The target is an ATP/GTP-binding protein from Actinomycetes.

Target sequence: MAQLARSSFVLPDPVIHASPRPEHLQLVGLPTWLWIDRGMWKPKSVTASVPGVSVTVTAKPALVVWWMGDGGKARCDGPGTPYSVGAAPAASSSDCSYTYSTSSAGQPENAFLVKSAITWTVRWSSGGQTGVLAPLTTTAASAFQVAQAQSLTTAPREV

Starting minibinder sequence: SVRILRVELDGDEIRVDIPADIDPEDRQLIAKMAAVSVLRERGLPPEEFRLVGAERLDDGTVAFRFERVRRDRERRRQAQ

Modelled complex:
């Protein structure tokens, strides 16, 4: 019953956000803020029943792992904090950020492929009894262009 | 292709040109980040520079201009 209820879960994939936004660009040596939508960061439950027996399975989001496409990772214990307009340009997020050390030049499409994965802890309850099941994972991907800032003393070269 | 963001630093002035097809809020953030990156590389204190203007150019960019704020200029203004 618990395993069947677990297999029927439809858990949301993360919705990736970053500052600067992924459709623009990030900068080498400065923190990229990472977060996912907070509205999906809450427990989800499914109940399976037959006459006389009912099992409730609850999945709770526990952590987000980010693969940043350059071989690096960020492990965040929550959904991250959205960038606020008042934050300094070099400030790291209080809870979820990553600083690239190299540009994405030379990568396919000149972008790093970034993956975000939510780990959901899974528990069951039935008639005053409880237990733990194998965790579930949901994922999403986005492409991040990462540029380098360089100082010039002469007219800039066009690409 | 990924572009190199070029920062012109001339004495107490910085100019950063950002493509105008980047949304306005992100253009300003990216310009500020680029300025900070170059100032740190040059050993200059980023907290002494302020964004003083932005101008859309006919080459499809917005030029962001930063100026160094000096304590002597602040004292003269406050003394008036």
């Amino acid at each position: 019953m618990a395993q069947l209820a677990r297999s029927s879960f439809v858990l949301p994939d993360p919705v990736i956000h970053a500052s600067p936004r992924p459709e623009h660009l990030q900068l080498v040596g400065l923190p990229t803020w990472l977060w996912i939508d907070r509205g999906m960061w809450k427990p989800k439950s499914v109940t399976a029943s037959v006459p006389g027996v009912s099992v409730t399975v609850t999945a709770k989001p526990a952590l987000v792992v980010w693969w940043m496409g350059d071989g690096g990772k960020a492990r965040c214990d929550g959904p991250g904090t959205p960038y606020s307009v008042g934050a300094a340009p070099a400030a790291s997020s209080s809870d979820c950020s990553y600083t690239y050390s190299t540009s994405s030049a030379g990568q396919p499409e000149n972008a790093f492929l970034v993956k975000s994965a939510i780990t959901w802890t899974v528990r069951w309850s039935s008639g005053g009894q409880t237990g733990v099941l194998a965790p579930l994972t949901t994922t999403a991907a986005s492409a991040f262009q990462v540029a380098q800032a360089q100082s010039l003393t002469t007219a800039p070269r066009e690409v | 292709s990924v572009r190199i963001l070029r920062v012109e630093l001339d004495g107490d002035e910085i100019r950063v040109d950002i493509p105008a097809d980047i949304d306005p809020e992100d253009r300003q953030l990216i310009a500020k980040m680029a300025a900070v990156s170059v100032l740190r590389e040059r050993g200059l204190p980023p907290e002494e520079f302020r964004l003083v203007g932005a101008e859309r150019l006919d080459d499809g960019t917005v030029a962001f201009r930063f100026e160094r704020v000096r304590r002597d200029r602040e004292r003269r203004r406050q003394a008036q």

All structures and outcomes here are computer predictions, and none has been measured.

## Variant 1: positions 2 and 29

Changing the binder's valine 2 to tyrosine and leucine 29 to methionine gives a variant that underperforms the starting design in silico. Val2, in a loop, packs against the target's Ser104, Asn110, Gln145 and Ala147, whereas tyrosine keeps only Gln145. In the first helix, Met29 retains the target's Pro20 and Tyr83 but loses Pro89. Either loss could matter, and the starting design remains the current lead.

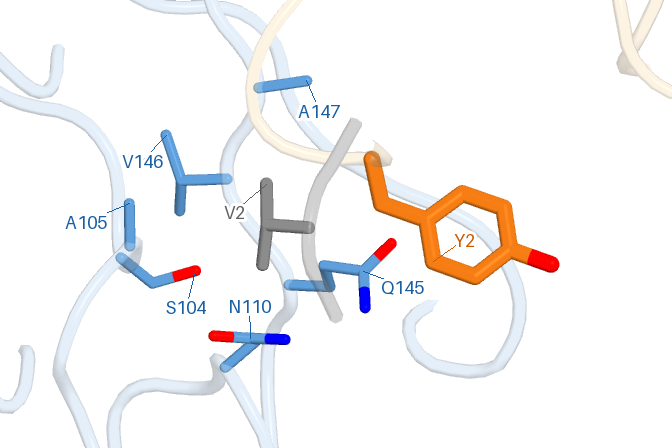
Valine 2 to tyrosine near the target's Asn110 and Gln145, with the old side chain gray, the new one orange and target residues blue. These views use one predicted model apiece and draw its polar contacts as dashes; the text follows the consensus of the predictions, so the two can differ.

## Variant 2: positions 5 and 7

Replacing leucine 5 to phenylalanine and valine 7 to alanine is predicted to weaken binding greatly. Both sit in the binder's first strand and keep their backbone hydrogen bonds to the target's Gln148, Gln150 and Leu152. Phe5 even adds the target's Leu25 to its packing against Leu27 and Ala149. These contacts do not explain the drop, and neither replacement is kept.

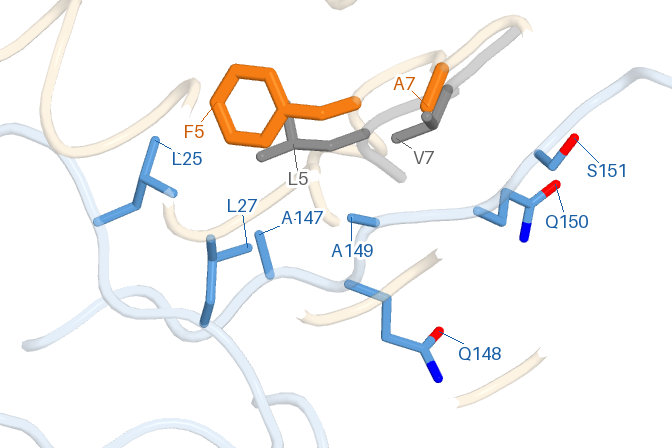
Leucine 5 to phenylalanine and valine 7 to alanine, near the target's Leu25, Leu27 and Gln150.

## Variant 3: positions 37 and 40

With serine 37 to proline and arginine 40 to glutamate, the design scores far below the current lead. Both original helix residues only graze the target around its Leu30; proline still does, while glutamate has no lasting contact. With so little direct contact at stake, proline may be distorting the helix, although the charge reversal could also contribute.

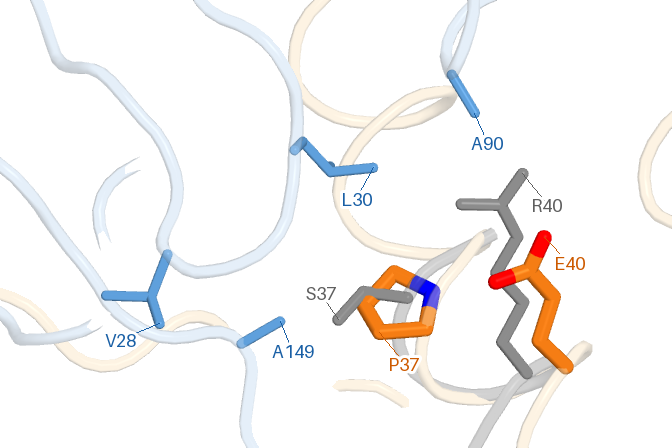
Serine 37 to proline and arginine 40 to glutamate, near the target's Val28, Leu30 and Ala90.

## Variant 4: position 33

Methionine 33 to alanine is predicted to impair binding. From the first helix, methionine reaches a nonpolar patch formed by the target's Pro20, Leu27, Leu30 and Pro89. Alanine touches only Leu30, probably leaving the patch underfilled, and Met33 stays.

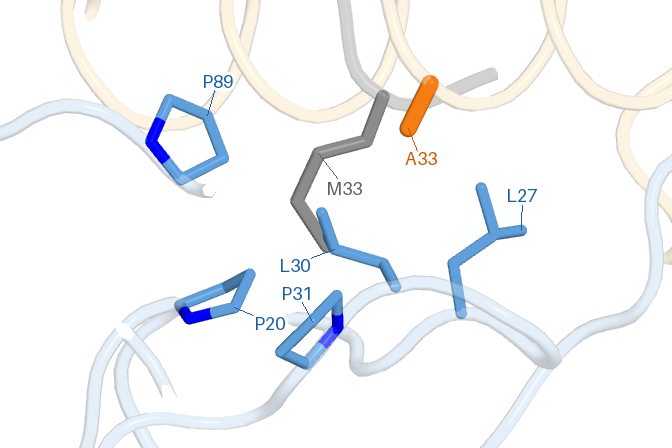
Methionine 33 to alanine beside the target's Pro20, Leu27, Leu30 and Pro89.

## Variant 5: position 1

Serine 1 to alanine scores about level with the current lead and is not adopted. Either terminal residue merely brushes the target's Asn110 and Gln145, so the serine hydroxyl seems to contribute little in this design.

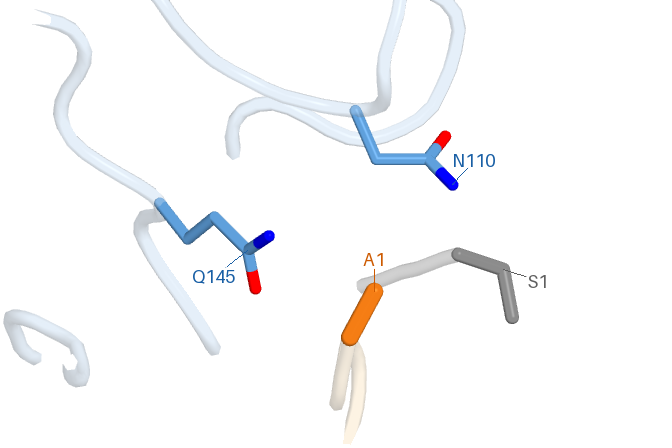
Serine 1 to alanine near the target's Asn110 and Gln145, with the old binder overlaid on the new pose.

## Variant 6: positions 4 and 30

The variant combining isoleucine 4 to threonine with isoleucine 30 to leucine outperforms the current lead in silico. In the strand, Thr4 only skims the target's Gln150, against which isoleucine packs. In the helix, the binder's Leu30 keeps the target's Pro20 and Leu25 and also reaches Leu27. Leucine's branch lies farther from the backbone and may fit this nonpolar surface better, but the replacements are not tested separately. Both carry forward into the new lead.

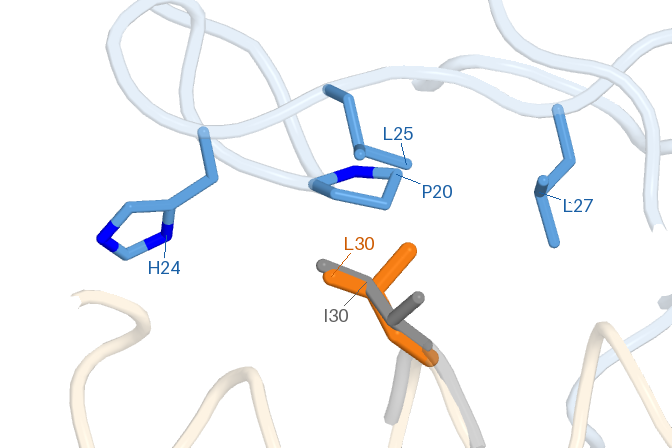
Isoleucine 30 to leucine against the target's Pro20, Leu25 and Leu27.

## Variant 7: position 6

Arginine 6 to proline is predicted to strengthen binding. Both residues pack against the target's Leu152 from the first strand. With proline, the binder's Arg3 gains a backbone hydrogen bond to the target's Gln148, and its Val38 packs against Ala149, although its Glu25 loses a salt bridge to Arg21. The rigid ring may hold the strand in a shape suited to pairing. This variant becomes the current lead.

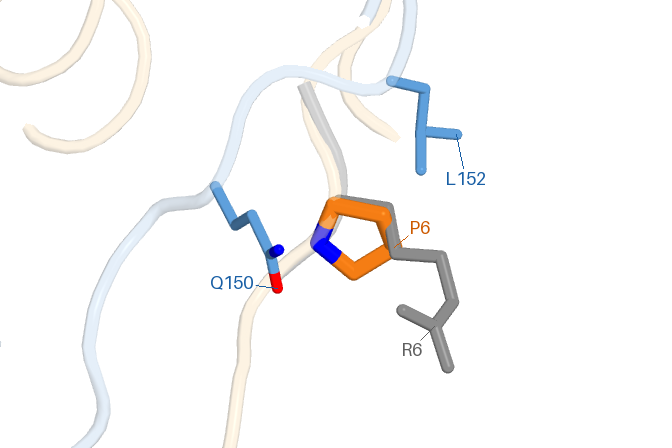
Arginine 6 to proline beside the target's Gln150 and Leu152.

## Variant 8: position 3

Arginine 3 to histidine leaves predicted binding essentially unchanged. This loop position keeps its backbone hydrogen bond to the target's Gln148, which needs no particular side chain. Histidine adds packing against the target's Ala105 without evident benefit, so Arg3 stays.

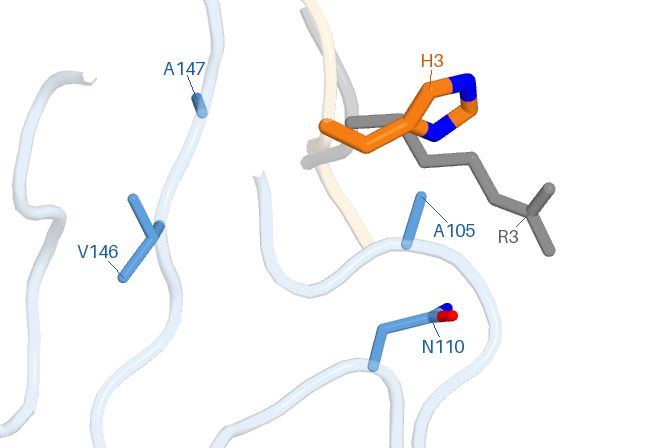
Arginine 3 to histidine near the target's Ala105 and Asn110.

## Variant 9: position 33

Methionine 33 to tryptophan underperforms the current lead by a wide margin in silico. The ring keeps the target's Leu27 and Leu30 but trades Pro20 and Pro89 for Gly29 and Ala90. The binder's Lys32 also loses Pro89. Taken with the alanine result, this suggests that the patch needs methionine's reach and flexibility.

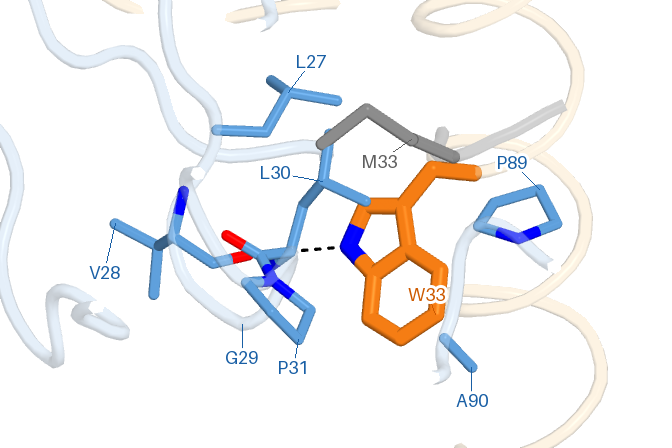
Methionine 33 to tryptophan among the target's Leu27, Gly29, Leu30 and Ala90.

## Variant 10: positions 2 and 3

Together, valine 2 to threonine and arginine 3 to histidine score below the current lead. Val2 now packs against the target's Leu25, whereas threonine finds no stable partner. His3 adds packing against the target's Ala105 and Asn110 and a hydrogen bond to the Asn110 backbone. Since histidine alone is neutral, threonine is the likelier cause.

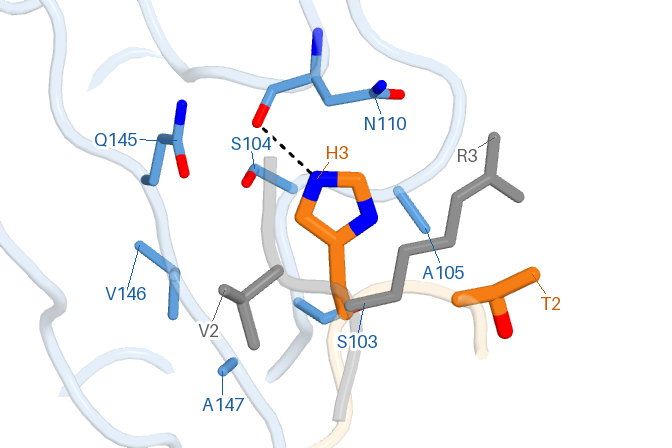
Valine 2 to threonine and arginine 3 to histidine, near the target's Ala105 and Asn110.

## Variant 11: positions 2 and 13

Pairing valine 2 to threonine with glutamate 13 to arginine is predicted to weaken binding. Thr2 packs against the target's Ala105 in place of Leu25. Position 13, in the second strand, makes no sustained target contact with either charge, which again points toward threonine.

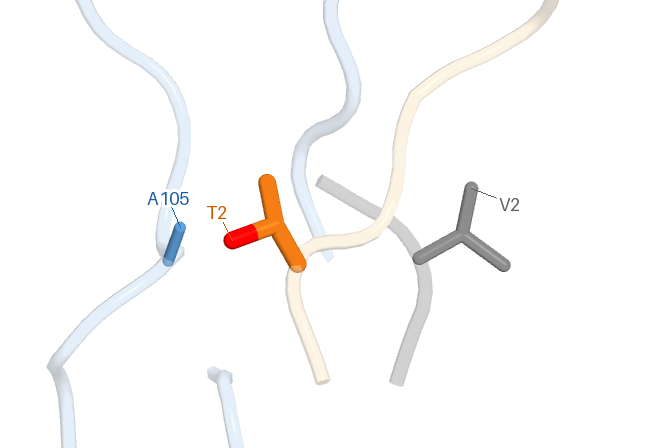
Valine 2 to threonine near the target's Ala105, with the old binder overlaid on the new pose.

## Variant 12: positions 3 and 24

Arginine 3 to histidine with proline 24 to aspartate performs on a par with the current lead in silico. His3 packs against the target's Ala105, Asn110 and Ala147, again without apparent gain. Helix position 24 stays clear of the target as either residue. Neither replacement is carried forward.

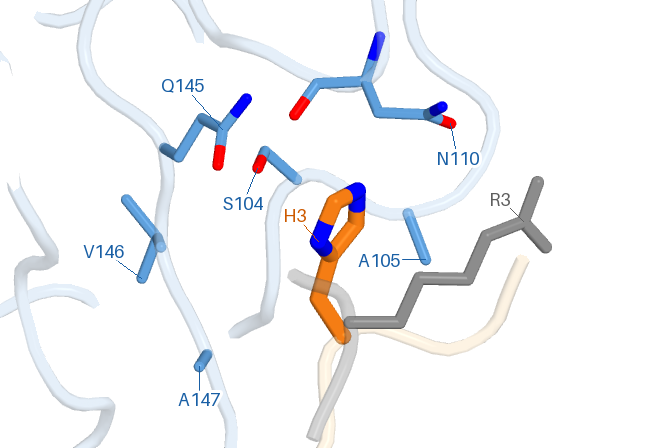
Arginine 3 to histidine near the target's Ala105, Asn110 and Ala147.

## Variant 13: positions 26 and 41

Aspartate 26 to tyrosine plus glutamate 41 to valine is predicted to impair binding severely. Asp26, in the first helix, packs against the target's Pro20 and His24 and hydrogen bonds to His24 and the Arg21 backbone. Tyrosine instead hydrogen bonds to the target's Ser19 and packs against Ser19, Pro20 and Leu30, and the binder shifts position. Residue 41 has no persistent target contact in either form, so losing aspartate's polar anchor is the more plausible cause, though it is not isolated.

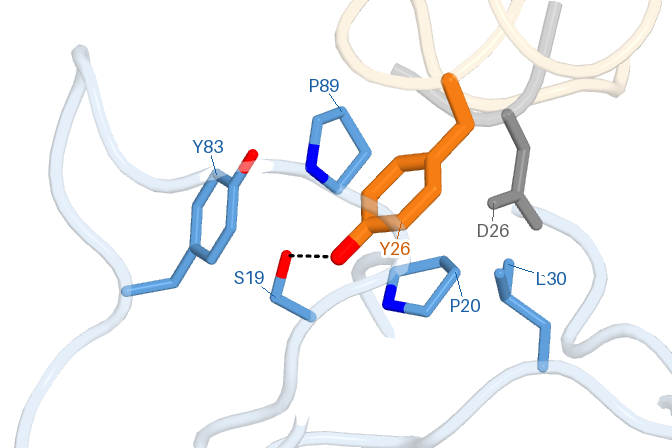
Aspartate 26 to tyrosine near the target's Ser19, Pro20 and Leu30, with the old binder overlaid on the new pose.

## Variant 14: position 2

On its own, valine 2 to threonine scores below the current lead. Threonine gives up the target's Leu25 and only grazes Ala105, while the binder's Leu5 loses the target's Leu27. Valine and threonine are similar in shape, so exchanging a methyl for a hydroxyl probably weakens nonpolar packing. This could account for both earlier threonine 2 results.

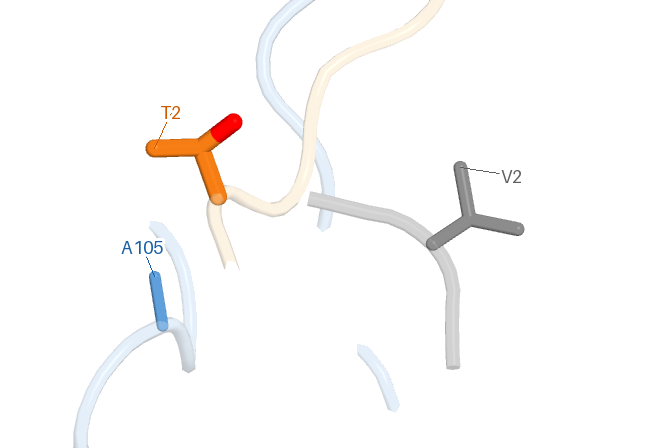
Valine 2 to threonine beside the target's Ala105, with the old binder overlaid on the new pose.

## Variant 15: positions 6 and 30

A variant with proline 6 to lysine and leucine 30 to tyrosine scores far below the current lead. Lys6 still packs against the target's Leu152 but lacks proline's rigidity. Tyr30 keeps the target's Pro20 and Leu25, trades Leu27 for His24, and hydrogen bonds to the Leu25 backbone. The binder's Asp26 loses its Pro20 packing and its bond to the Arg21 backbone, though it gains a salt bridge to Arg21. A looser strand, a crowding ring or both may be responsible.

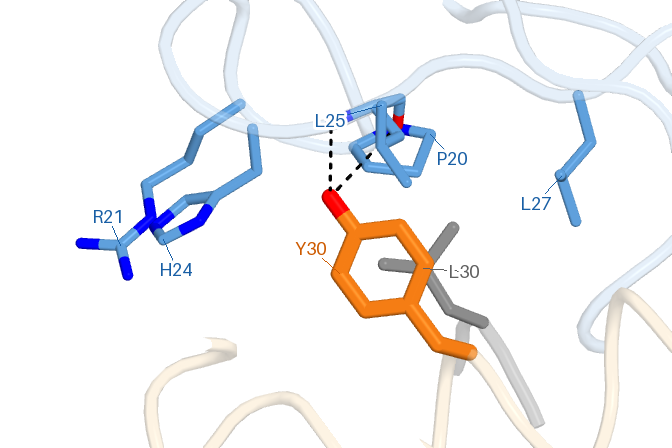
Leucine 30 to tyrosine among the target's Pro20, His24, Leu25 and Leu27.

## Variant 16: position 7

Valine 7 to leucine underperforms the current lead in silico. Its backbone hydrogen bonds to the target's Gln150 and Leu152 persist, but the binder's Arg3 loses its bond to Gln148 and its Val38 loses Ser151. Valine favors strands more than leucine or alanine does, which may help explain both results at this position.

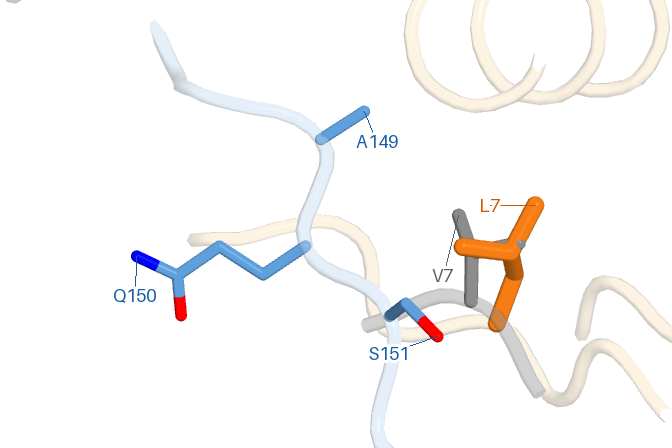
Valine 7 to leucine beside the target's Ala149, Gln150 and Ser151.

## What the predictions favor

The best design is variant 7, carrying isoleucine 4 to threonine, arginine 6 to proline and isoleucine 30 to leucine. It scores far above the starting design, and its interface is predicted with confidence.

Final sequence: SVRTLPVELDGDEIRVDIPADIDPEDRQLLAKMAAVSVLRERGLPPEEFRLVGAERLDDGTVAFRFERVRRDRERRRQAQ

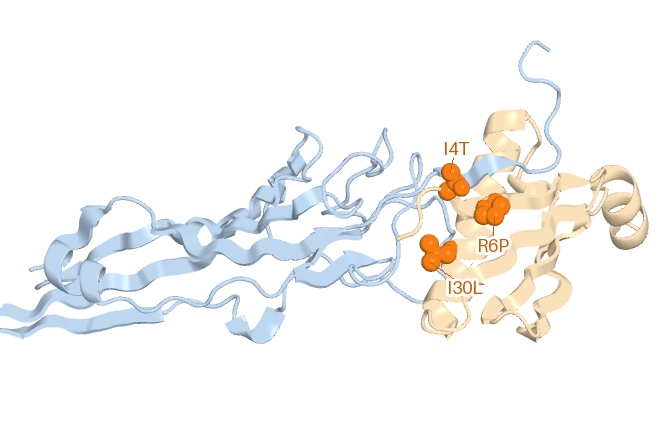
The whole final complex, with the target pale blue, the binder pale orange and side chains that differ from the start as orange spheres.

The predictions favor a binder strand that pairs through the backbone of residues 3, 5 and 7 with the target's Gln148, Gln150 and Leu152. Proline suits position 6 and valine suits position 7, while nonpolar Val2 and Leu5 cover the target's Leu25 and Leu27.

On the helix, they favor medium-sized aliphatic side chains, Leu29, Leu30 and Met33, over the target's Pro20, Leu25, Leu27, Leu30, Tyr83 and Pro89. The binder's Asp23 and Asp26 supply compact acidic partners for the target's Arg21 and His24, and its Val38 and Arg42 meet the target around Ser151.

Positions 1, 3 and 24 appear tolerant of the replacements tried. The predictions argue against threonine at 2, leucine at 7, and alanine or tryptophan at 33. Aromatic rings at 2, 5, 26 or 30 and proline at 37 also look unfavorable, although each is tested only alongside another replacement.